Client: An arginine sits on a helix of my target, an Hpt domain-containing protein from Hydrogenophaga, among glutamates and hydrophobic side chains. What does that surface want from a nanobody?

The target is: MFDPSKLELLIGPAPDAQRHVLEKLVEELRAALPAMQQACQENQWQVVQNYAHKYRGTSAVVGASSCAEVLGLLEHAIIVSETQPVPQLLASLNEAIANFEHAVIVHLQTLGALNERPDNH

The starting nanobody is: QVQLVESGGGLVQPGRSLRLSCAASGYTSGFSAAAWYRQAPGKQRELVASIFKSGSTHYADSVKGRFTISRDNGKNTVYLQMNSLKPEDTAVYYCNVGYLRYWGQGTQVTVSS

Predicted complex (target, then binder):
Amino acid sequence: MFDPSKLELLIGPAPDAQRHVLEKLVEELRAALPAMQQACQENQWQVVQNYAHKYRGTSAVVGASSCAEVLGLLEHAIIVSETQPVPQLLASLNEAIANFEHAVIVHLQTLGALNERPDNH
Amino acid sequence: QVQLVESGGGLVQPGRSLRLSCAASGYTSGFSAAAWYRQAPGKQRELVASIFKSGSTHYADSVKGRFTISRDNGKNTVYLQMNSLKPEDTAVYYCNVGYLRYWGQGTQVTVSS
Repeated sequence: MFDPSKLELLIGPAPDAQRHVLEKLVEELRAALPAMQQACQENQWQVVQNYAHKYRGTSAVVGASSCAEVLGLLEHAIIVSETQPVPQLLASLNEAIANFEHAVIVHLQTLGALNERPDNH
Repeated sequence: QVQLVESGGGLVQPGRSLRLSCAASGYTSGFSAAAWYRQAPGKQRELVASIFKSGSTHYADSVKGRFTISRDNGKNTVYLQMNSLKPEDTAVYYCNVGYLRYWGQGTQVTVSS
């Protein structure tokens, strides 16, 4: 799920500023996921942990709470050396990112991005 | 300058199909998110379907199973396949790209017997 109050506190309510931050996070998560999947296949657990740690923090700061939760579970699994669930956690991360992508559209709609006349600057 | 051109709207009978197209020009990075919205007279514009660069999709409950959003591998065209059309689907349909940043002018879809 997505908690927009954290992002608003961080950078204010302006739709263009929020769009920029949210779009960038989506792009970074979408690039990170296959890198983590490949690292998992190669048993490079420190690499998976490093991605999970970085993007857990980034996701939490902007309010991408479901992504942050799954990334935290990934990080914890590796810290405690119980890595059997990592492939399924990565599948759960894929789903959390998809839900976040949709939530971003809904949130930007709510901020009044739809109130602007379409002029395609 | 980004331009979006919708096409494929028209008047059809209930139960028939239409395919909407949205061609983007001037948008060199490819779109990271695209969506179709619709607005019936006197109603608020509503999200119909969205598709992301990853290929993930989302649909309004009222169109699930009937409508399919898709995108060209070239990343500059978005489609909405609308099957089993109902009078309630009558609206102006708008495409957008860039997380609601760029909008088309709209194409009318009218479903009536």

Consultant: The structures and binding changes here all come from a computational model's assessment of each variant, not from measurement. Numbering runs sequentially along each chain, with no antibody scheme. Your arginine, Arg30, hydrogen-bonds to the binder's Ser54 in CDR2. The binder's CDR3 lies against target Arg19 and a hydrophobic stretch of Val104, Ile105 and Leu108.

Client: Does threonine in place of Ser32, with asparagine in place of Arg101, strengthen the nanobody's binding?

Consultant: No, predicted binding gets much weaker. Ser32 in CDR1 hydrogen-bonds to target Glu23, and Arg101 in CDR3 rests against target Arg19. The mutant has no reliable placement, and neither change can be blamed alone. The starting design stays.

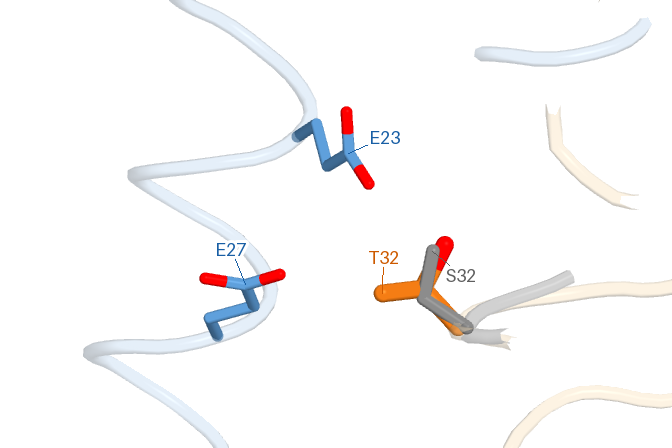
Threonine in place of Ser32, overlaid on the earlier pose near target Glu23 and Glu27, with the old side chain gray, the new one orange and target residues blue. Dashes in these pictures mark polar contacts in a single prediction; the description keeps to bonds found in a majority of the models.

Client: I'm worried arginine in place of Gly98 might wreck binding. Should I be?

Consultant: Yes, binding is predicted to worsen sharply. This CDR3 glycine only grazes target Arg19, and the mutant finds no convincing pose. A long side chain may be hard to fit in this arrangement.

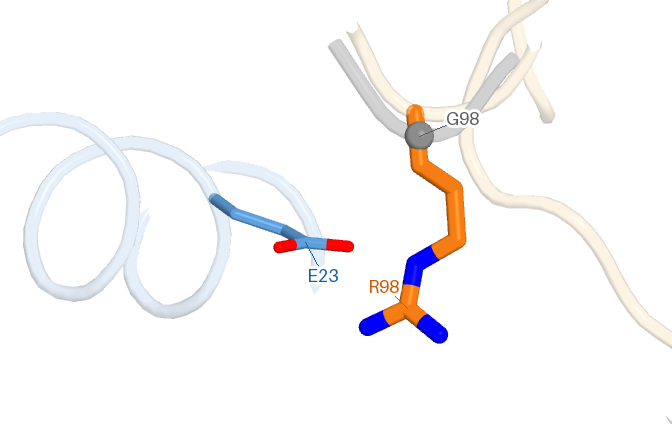
Arginine in place of Gly98, overlaid on the earlier pose near target Glu23.

Client: Evaluate alanine in place of Ser32 with tyrosine in place of Phe52: better, worse or equivalent?

Consultant: A much worse predicted binder, with no dependable pose. Alanine lacks the hydroxyl that bonds to target Glu23, while tyrosine adds one to a CDR2 ring lying against target Glu101, His102 and Ile105. Either change could be responsible.

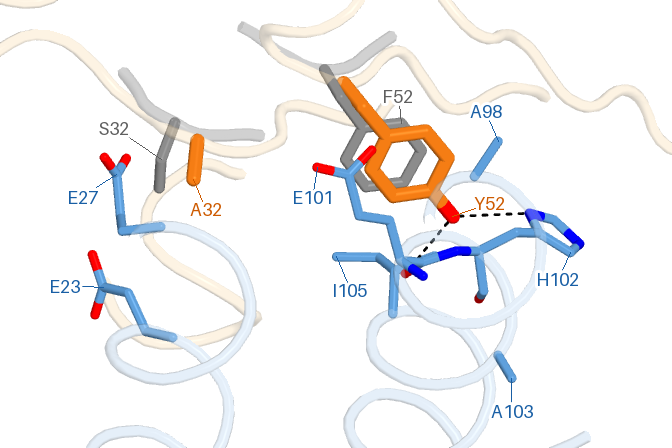
Alanine in place of Ser32 and tyrosine in place of Phe52, near target Glu23, Glu101, His102 and Ile105.

Client: Does phenylalanine in place of both Ser54 and Tyr99 strengthen binding?

Consultant: Yes, predicted binding is far stronger, making this the best design so far. Phe54 gives up serine's hydrogen bond but still lies against target Arg30. In CDR3, Phe99 keeps the backbone bond to target Arg19 and tyrosine's other contacts, adding target Val26 and Leu108. That largely hydrophobic patch probably suits a ring without a hydroxyl, though the gain belongs to the pair.

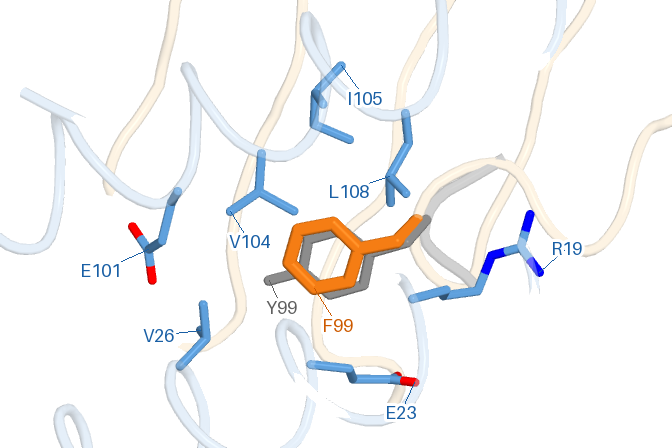
Phenylalanine in place of Tyr99, among target Arg19, Val26, Val104, Ile105 and Leu108.

Client: Should I worry about methionine in place of the binder's Arg101?

Consultant: Yes, expect much weaker binding. Arginine lies along target Arg19, whereas this mutant cannot be placed with confidence. A long, uncharged chain is apparently no substitute.

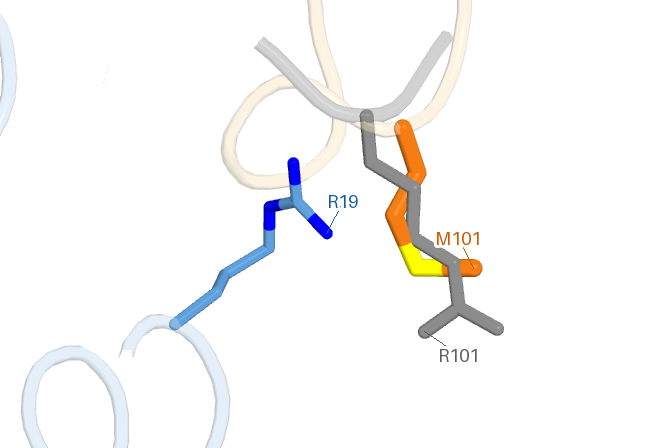
Methionine in place of Arg101, overlaid on the earlier pose beside target Arg19.

Client: Is serine in place of Lys53 better, worse or equivalent?

Consultant: Better, by prediction, and it is carried forward. This CDR2 lysine has no steady partner. Serine touches target Arg30 and hydrogen-bonds to target Glu101 through both backbone and side chain, perhaps because it is small enough to sit close. The binder shifts: its Tyr27 replaces Ser32 in bonding to target Glu23, its Ser56 releases target Glu101, and its Phe52 trades target Ile105 for Ala98.

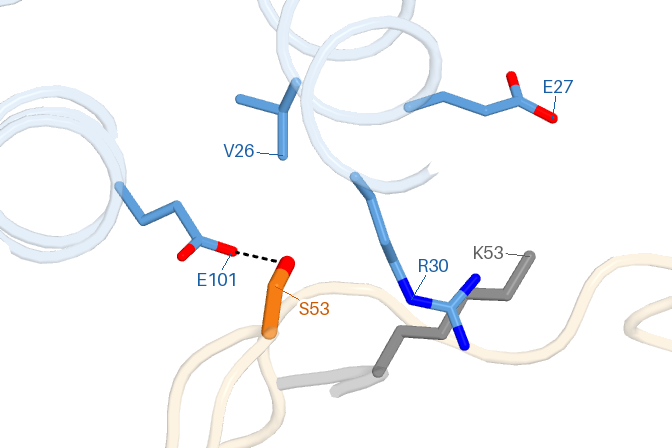
Serine in place of Lys53, near target Arg30 and Glu101.

Client: On this design, does arginine in place of Gly98 strengthen binding?

Consultant: No, modelled binding stays about the same, so glycine remains. Arginine forms a salt bridge with target Glu23, but the binder's Tyr27 loses its bond there, plausibly an even trade. The same change can fare differently in a different background.

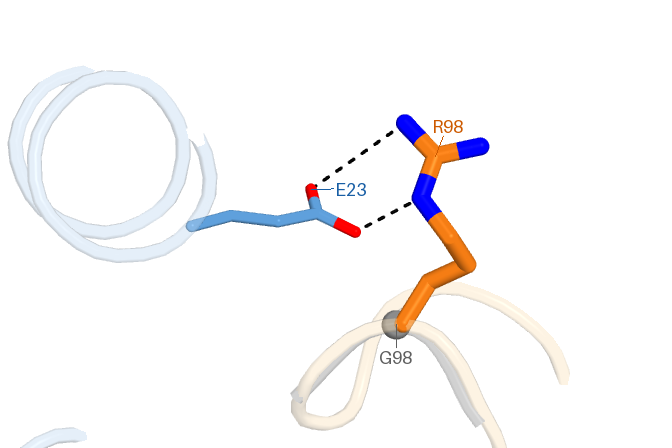
Arginine in place of Gly98, beside target Glu23.

Client: Might serine in place of Leu100 wreck binding?

Consultant: Yes, the predicted loss is large, with no settled pose. This CDR3 leucine nestles against target Leu108, Gln109, Ala113 and Leu114. Serine is probably too small and polar to cover them.

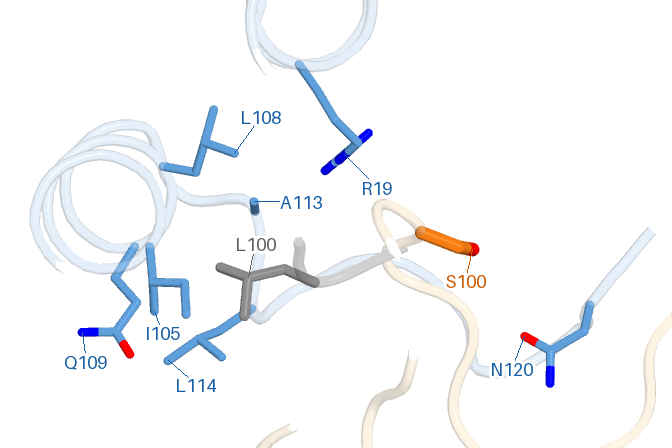
Serine in place of Leu100, overlaid on the earlier pose near target Leu108, Gln109, Ala113 and Leu114.

Client: How would you rate tyrosine in place of Ser32 with valine in place of Ala33?

Consultant: Much worse in the model, with no trustworthy placement. Both CDR1 residues skim the target, Ser32 near its Val26 and Arg30, Ala33 near its Glu101 and Ile105. Enlarging both may crowd the interface.

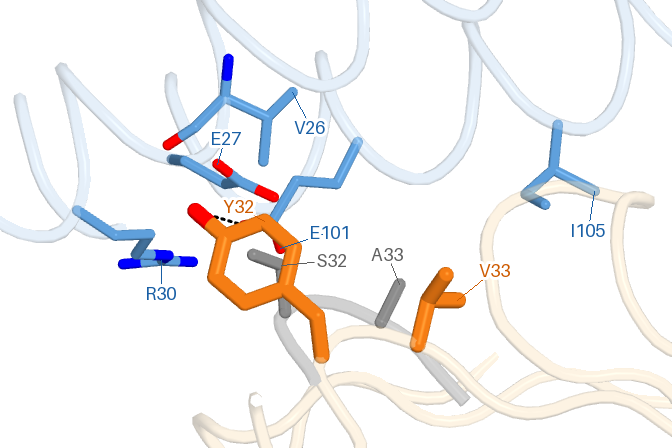
Tyrosine in place of Ser32 and valine in place of Ala33, near target Val26, Arg30, Glu101 and Ile105.

Client: Does tryptophan in place of Ser50 strengthen binding?

Consultant: No, computed binding gets far weaker. This CDR2 serine hardly reaches target Ile105, while tryptophan presses against both it and His102. However, the binder's His58 loses target His102 and its Tyr37 stops packing against target Gln109, suggesting that the big ring displaces useful contacts.

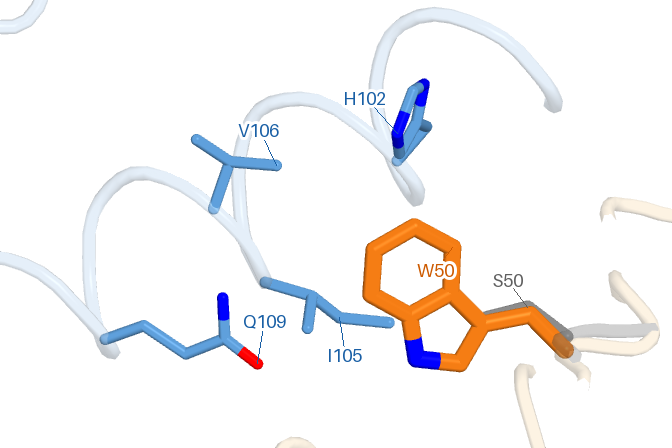
Tryptophan in place of Ser50, near target His102, Ile105 and Gln109.

Client: I'm uneasy about histidine in place of Phe52. Should I be?

Consultant: No, it seems to leave predicted binding alone. The smaller, more polar ring keeps target Glu101 but loses Ala98 and His102. The contacts don't explain why that costs so little. Phenylalanine stays.

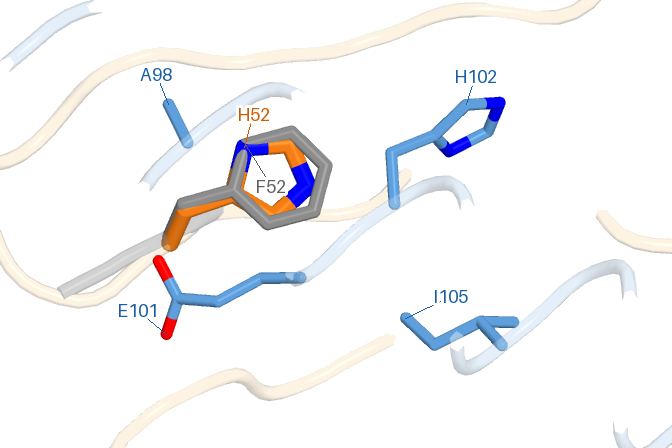
Histidine in place of Phe52, near target Ala98, Glu101 and His102.

Client: Evaluate phenylalanine in place of Leu100: better, worse or equivalent?

Consultant: A worse predicted binder. The ring keeps leucine's partners and adds target Ile105, but neighbouring Phe99 loses its backbone bond to target Arg19. The extra bulk may nudge CDR3 out of position.

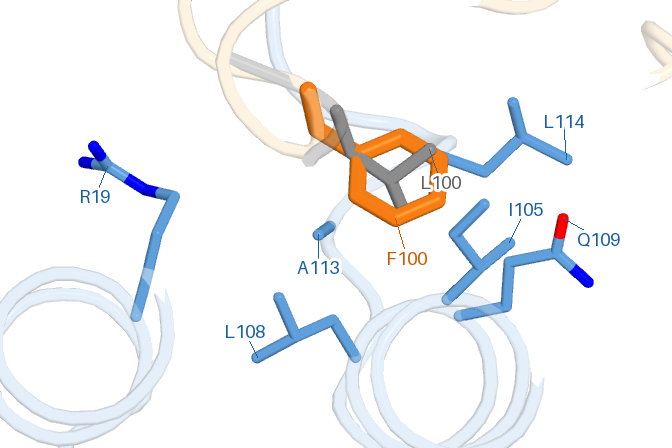
Phenylalanine in place of Leu100, near target Arg19, Ile105, Leu108 and Leu114.

Client: Does tyrosine in place of Ser32 strengthen binding by itself?

Consultant: No, modelled binding gets weaker. Tyrosine makes fuller contact with target Val26 and Arg30, while the binder's Gln1 loses target His121 and its Arg71 moves away from the like charge of target Arg30. These contacts offer no clear explanation.

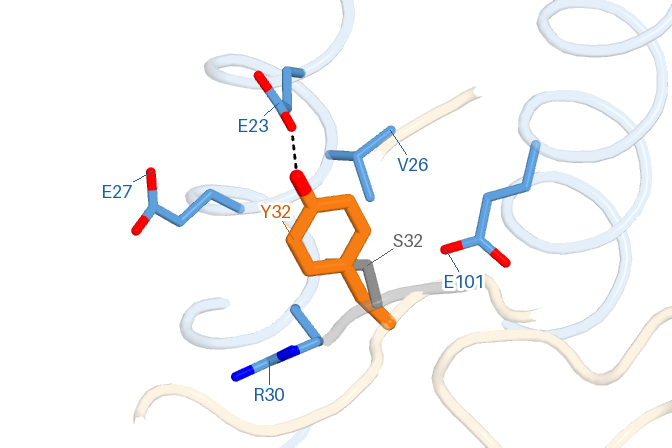
Tyrosine in place of Ser32, near target Val26 and Arg30.

Client: Should I fear tyrosine in place of Ala33?

Consultant: Yes, binding is predicted to fall steeply. Alanine just brushes target Glu101 and Ile105, and the mutant has no reliable pose. There is probably little spare room here.

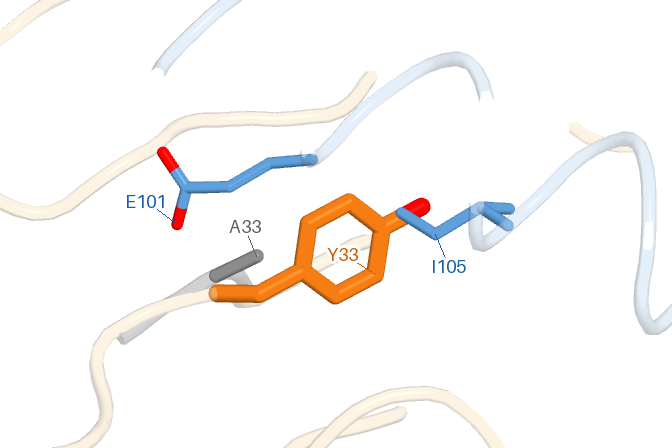
Tyrosine in place of Ala33, overlaid on the earlier pose near target Glu101 and Ile105.

Client: Is phenylalanine in place of the binder's Tyr102 better, worse or equivalent?

Consultant: Equivalent in the prediction, so tyrosine stays. This CDR3 residue's contact with target Asn120 fades, suggesting that it contributes little.

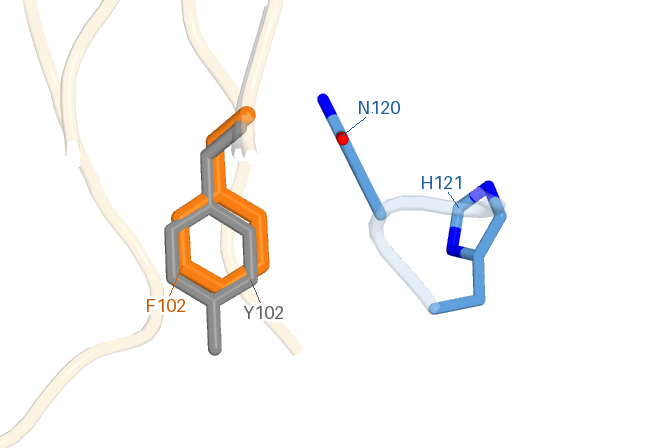
Phenylalanine in place of Tyr102, near target Asn120 and His121.

Client: Does glutamine in place of the binder's Arg101 strengthen binding?

Consultant: No, predicted binding is far weaker. Glutamine still touches target Arg19 and removes a pairing of like charges. Yet the binder shifts, losing contacts from its Gln1, Tyr27 and Tyr37 to target His121, Glu23 and Gln109, respectively. Arginine may help hold the overall pose.

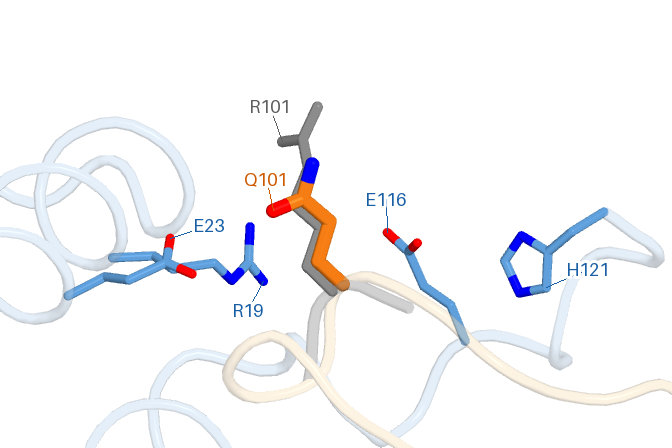
Glutamine in place of Arg101, near target Arg19 and Glu23.

Client: I'm worried tyrosine in place of Phe52, alone this time, might wreck binding. Should I be?

Consultant: No, it is predicted to enhance binding, and it joins the best design so far. The ring keeps target Ala98, Glu101 and His102 and gains a hydrogen bond to His102. That added bond probably explains the improvement.

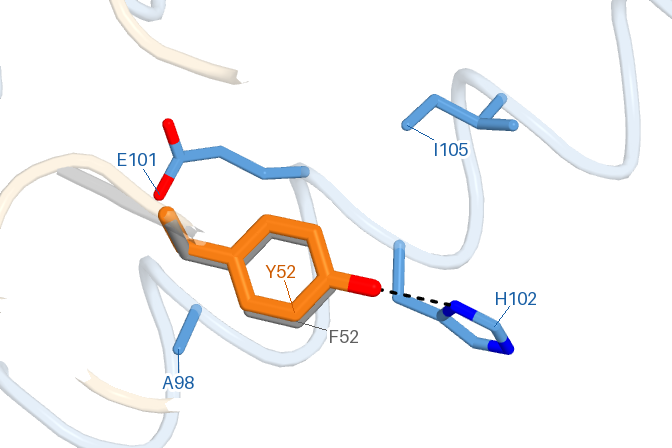
Tyrosine in place of Phe52, near target Ala98, Glu101 and His102.

Client: How does aspartate in place of the binder's Gly30 compare?

Consultant: Equivalent in the model, so glycine stays. Either CDR1 residue bonds to target Arg30 through its backbone. The acid gains no salt bridge, and the binder's Ser29 loses its own backbone bond to that arginine.

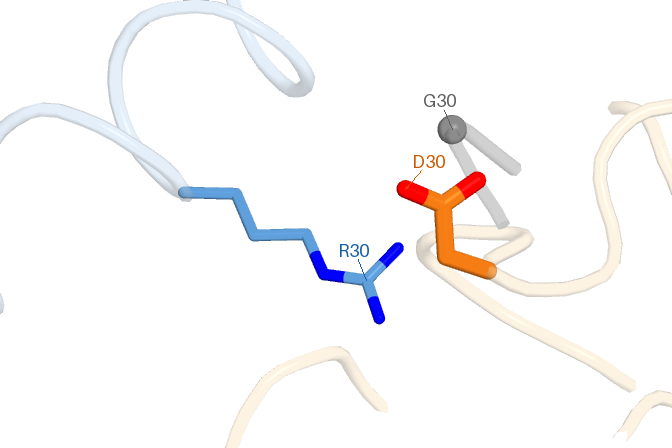
Aspartate in place of Gly30 beside target Arg30, with the earlier binder overlaid on the new pose.

Client: Does restoring serine in place of Phe54 strengthen binding?

Consultant: No, computed binding gets far weaker. The ring now covers target Arg30, Leu33, Pro34, Asn94 and Ile97, whereas serine scarcely reaches the surface. The binder's Ser29 and Tyr37 lose contacts too. This isolates the value of Phe54 in this design, which likely comes from burying that hydrophobic patch.

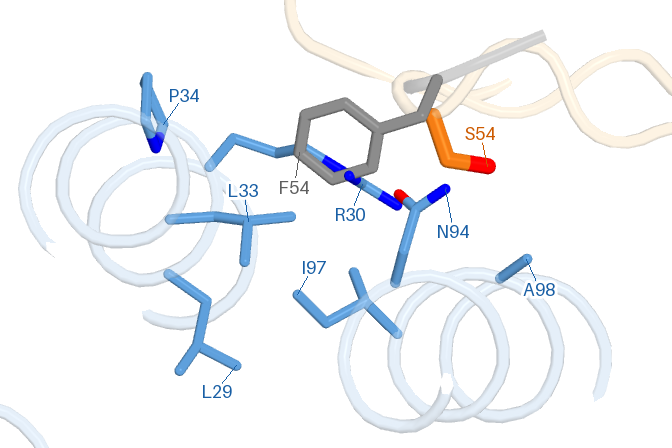
Serine in place of Phe54, near target Arg30, Leu33, Pro34, Asn94 and Ile97.

Client: Which design is best overall?

Consultant: The one carrying Tyr52, Ser53, Phe54 and Phe99. It is predicted to bind far better than the start, with a confidently modelled interface.

Its sequence is: QVQLVESGGGLVQPGRSLRLSCAASGYTSGFSAAAWYRQAPGKQRELVASIYSFGSTHYADSVKGRFTISRDNGKNTVYLQMNSLKPEDTAVYYCNVGFLRYWGQGTQVTVSS

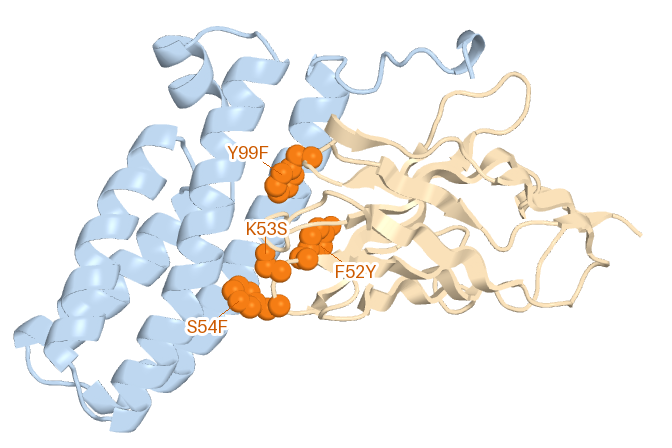
The whole final complex, with the target pale blue, the binder pale orange and side chains that differ from the start as orange spheres.

Client: So what does this target want from a binder?

Consultant: The predictions favor hydrophobic anchors in two loops: Phe54 against target Arg30, Leu33, Pro34 and Ile97, and Phe99 against target Val26, Val104 and Ile105, although the Phe99 change is never assessed alone. Beside it, Leu100 suits the patch around target Leu108 better than serine or phenylalanine does.

They also favor well-placed polar groups: Ser53 bonding to target Glu101, Tyr52 to target His102, framework Tyr37 to target Gln109, and the CDR1 backbone to target Arg30. The binder's Arg101, which forms a salt bridge with target Glu23 in the final model, is preferred over neutral replacements despite sitting near target Arg19.

They disfavor bulky rings at binder positions 32, 33 and 50. Extra contact from one side chain is no predicted gain if its neighbours lose theirs.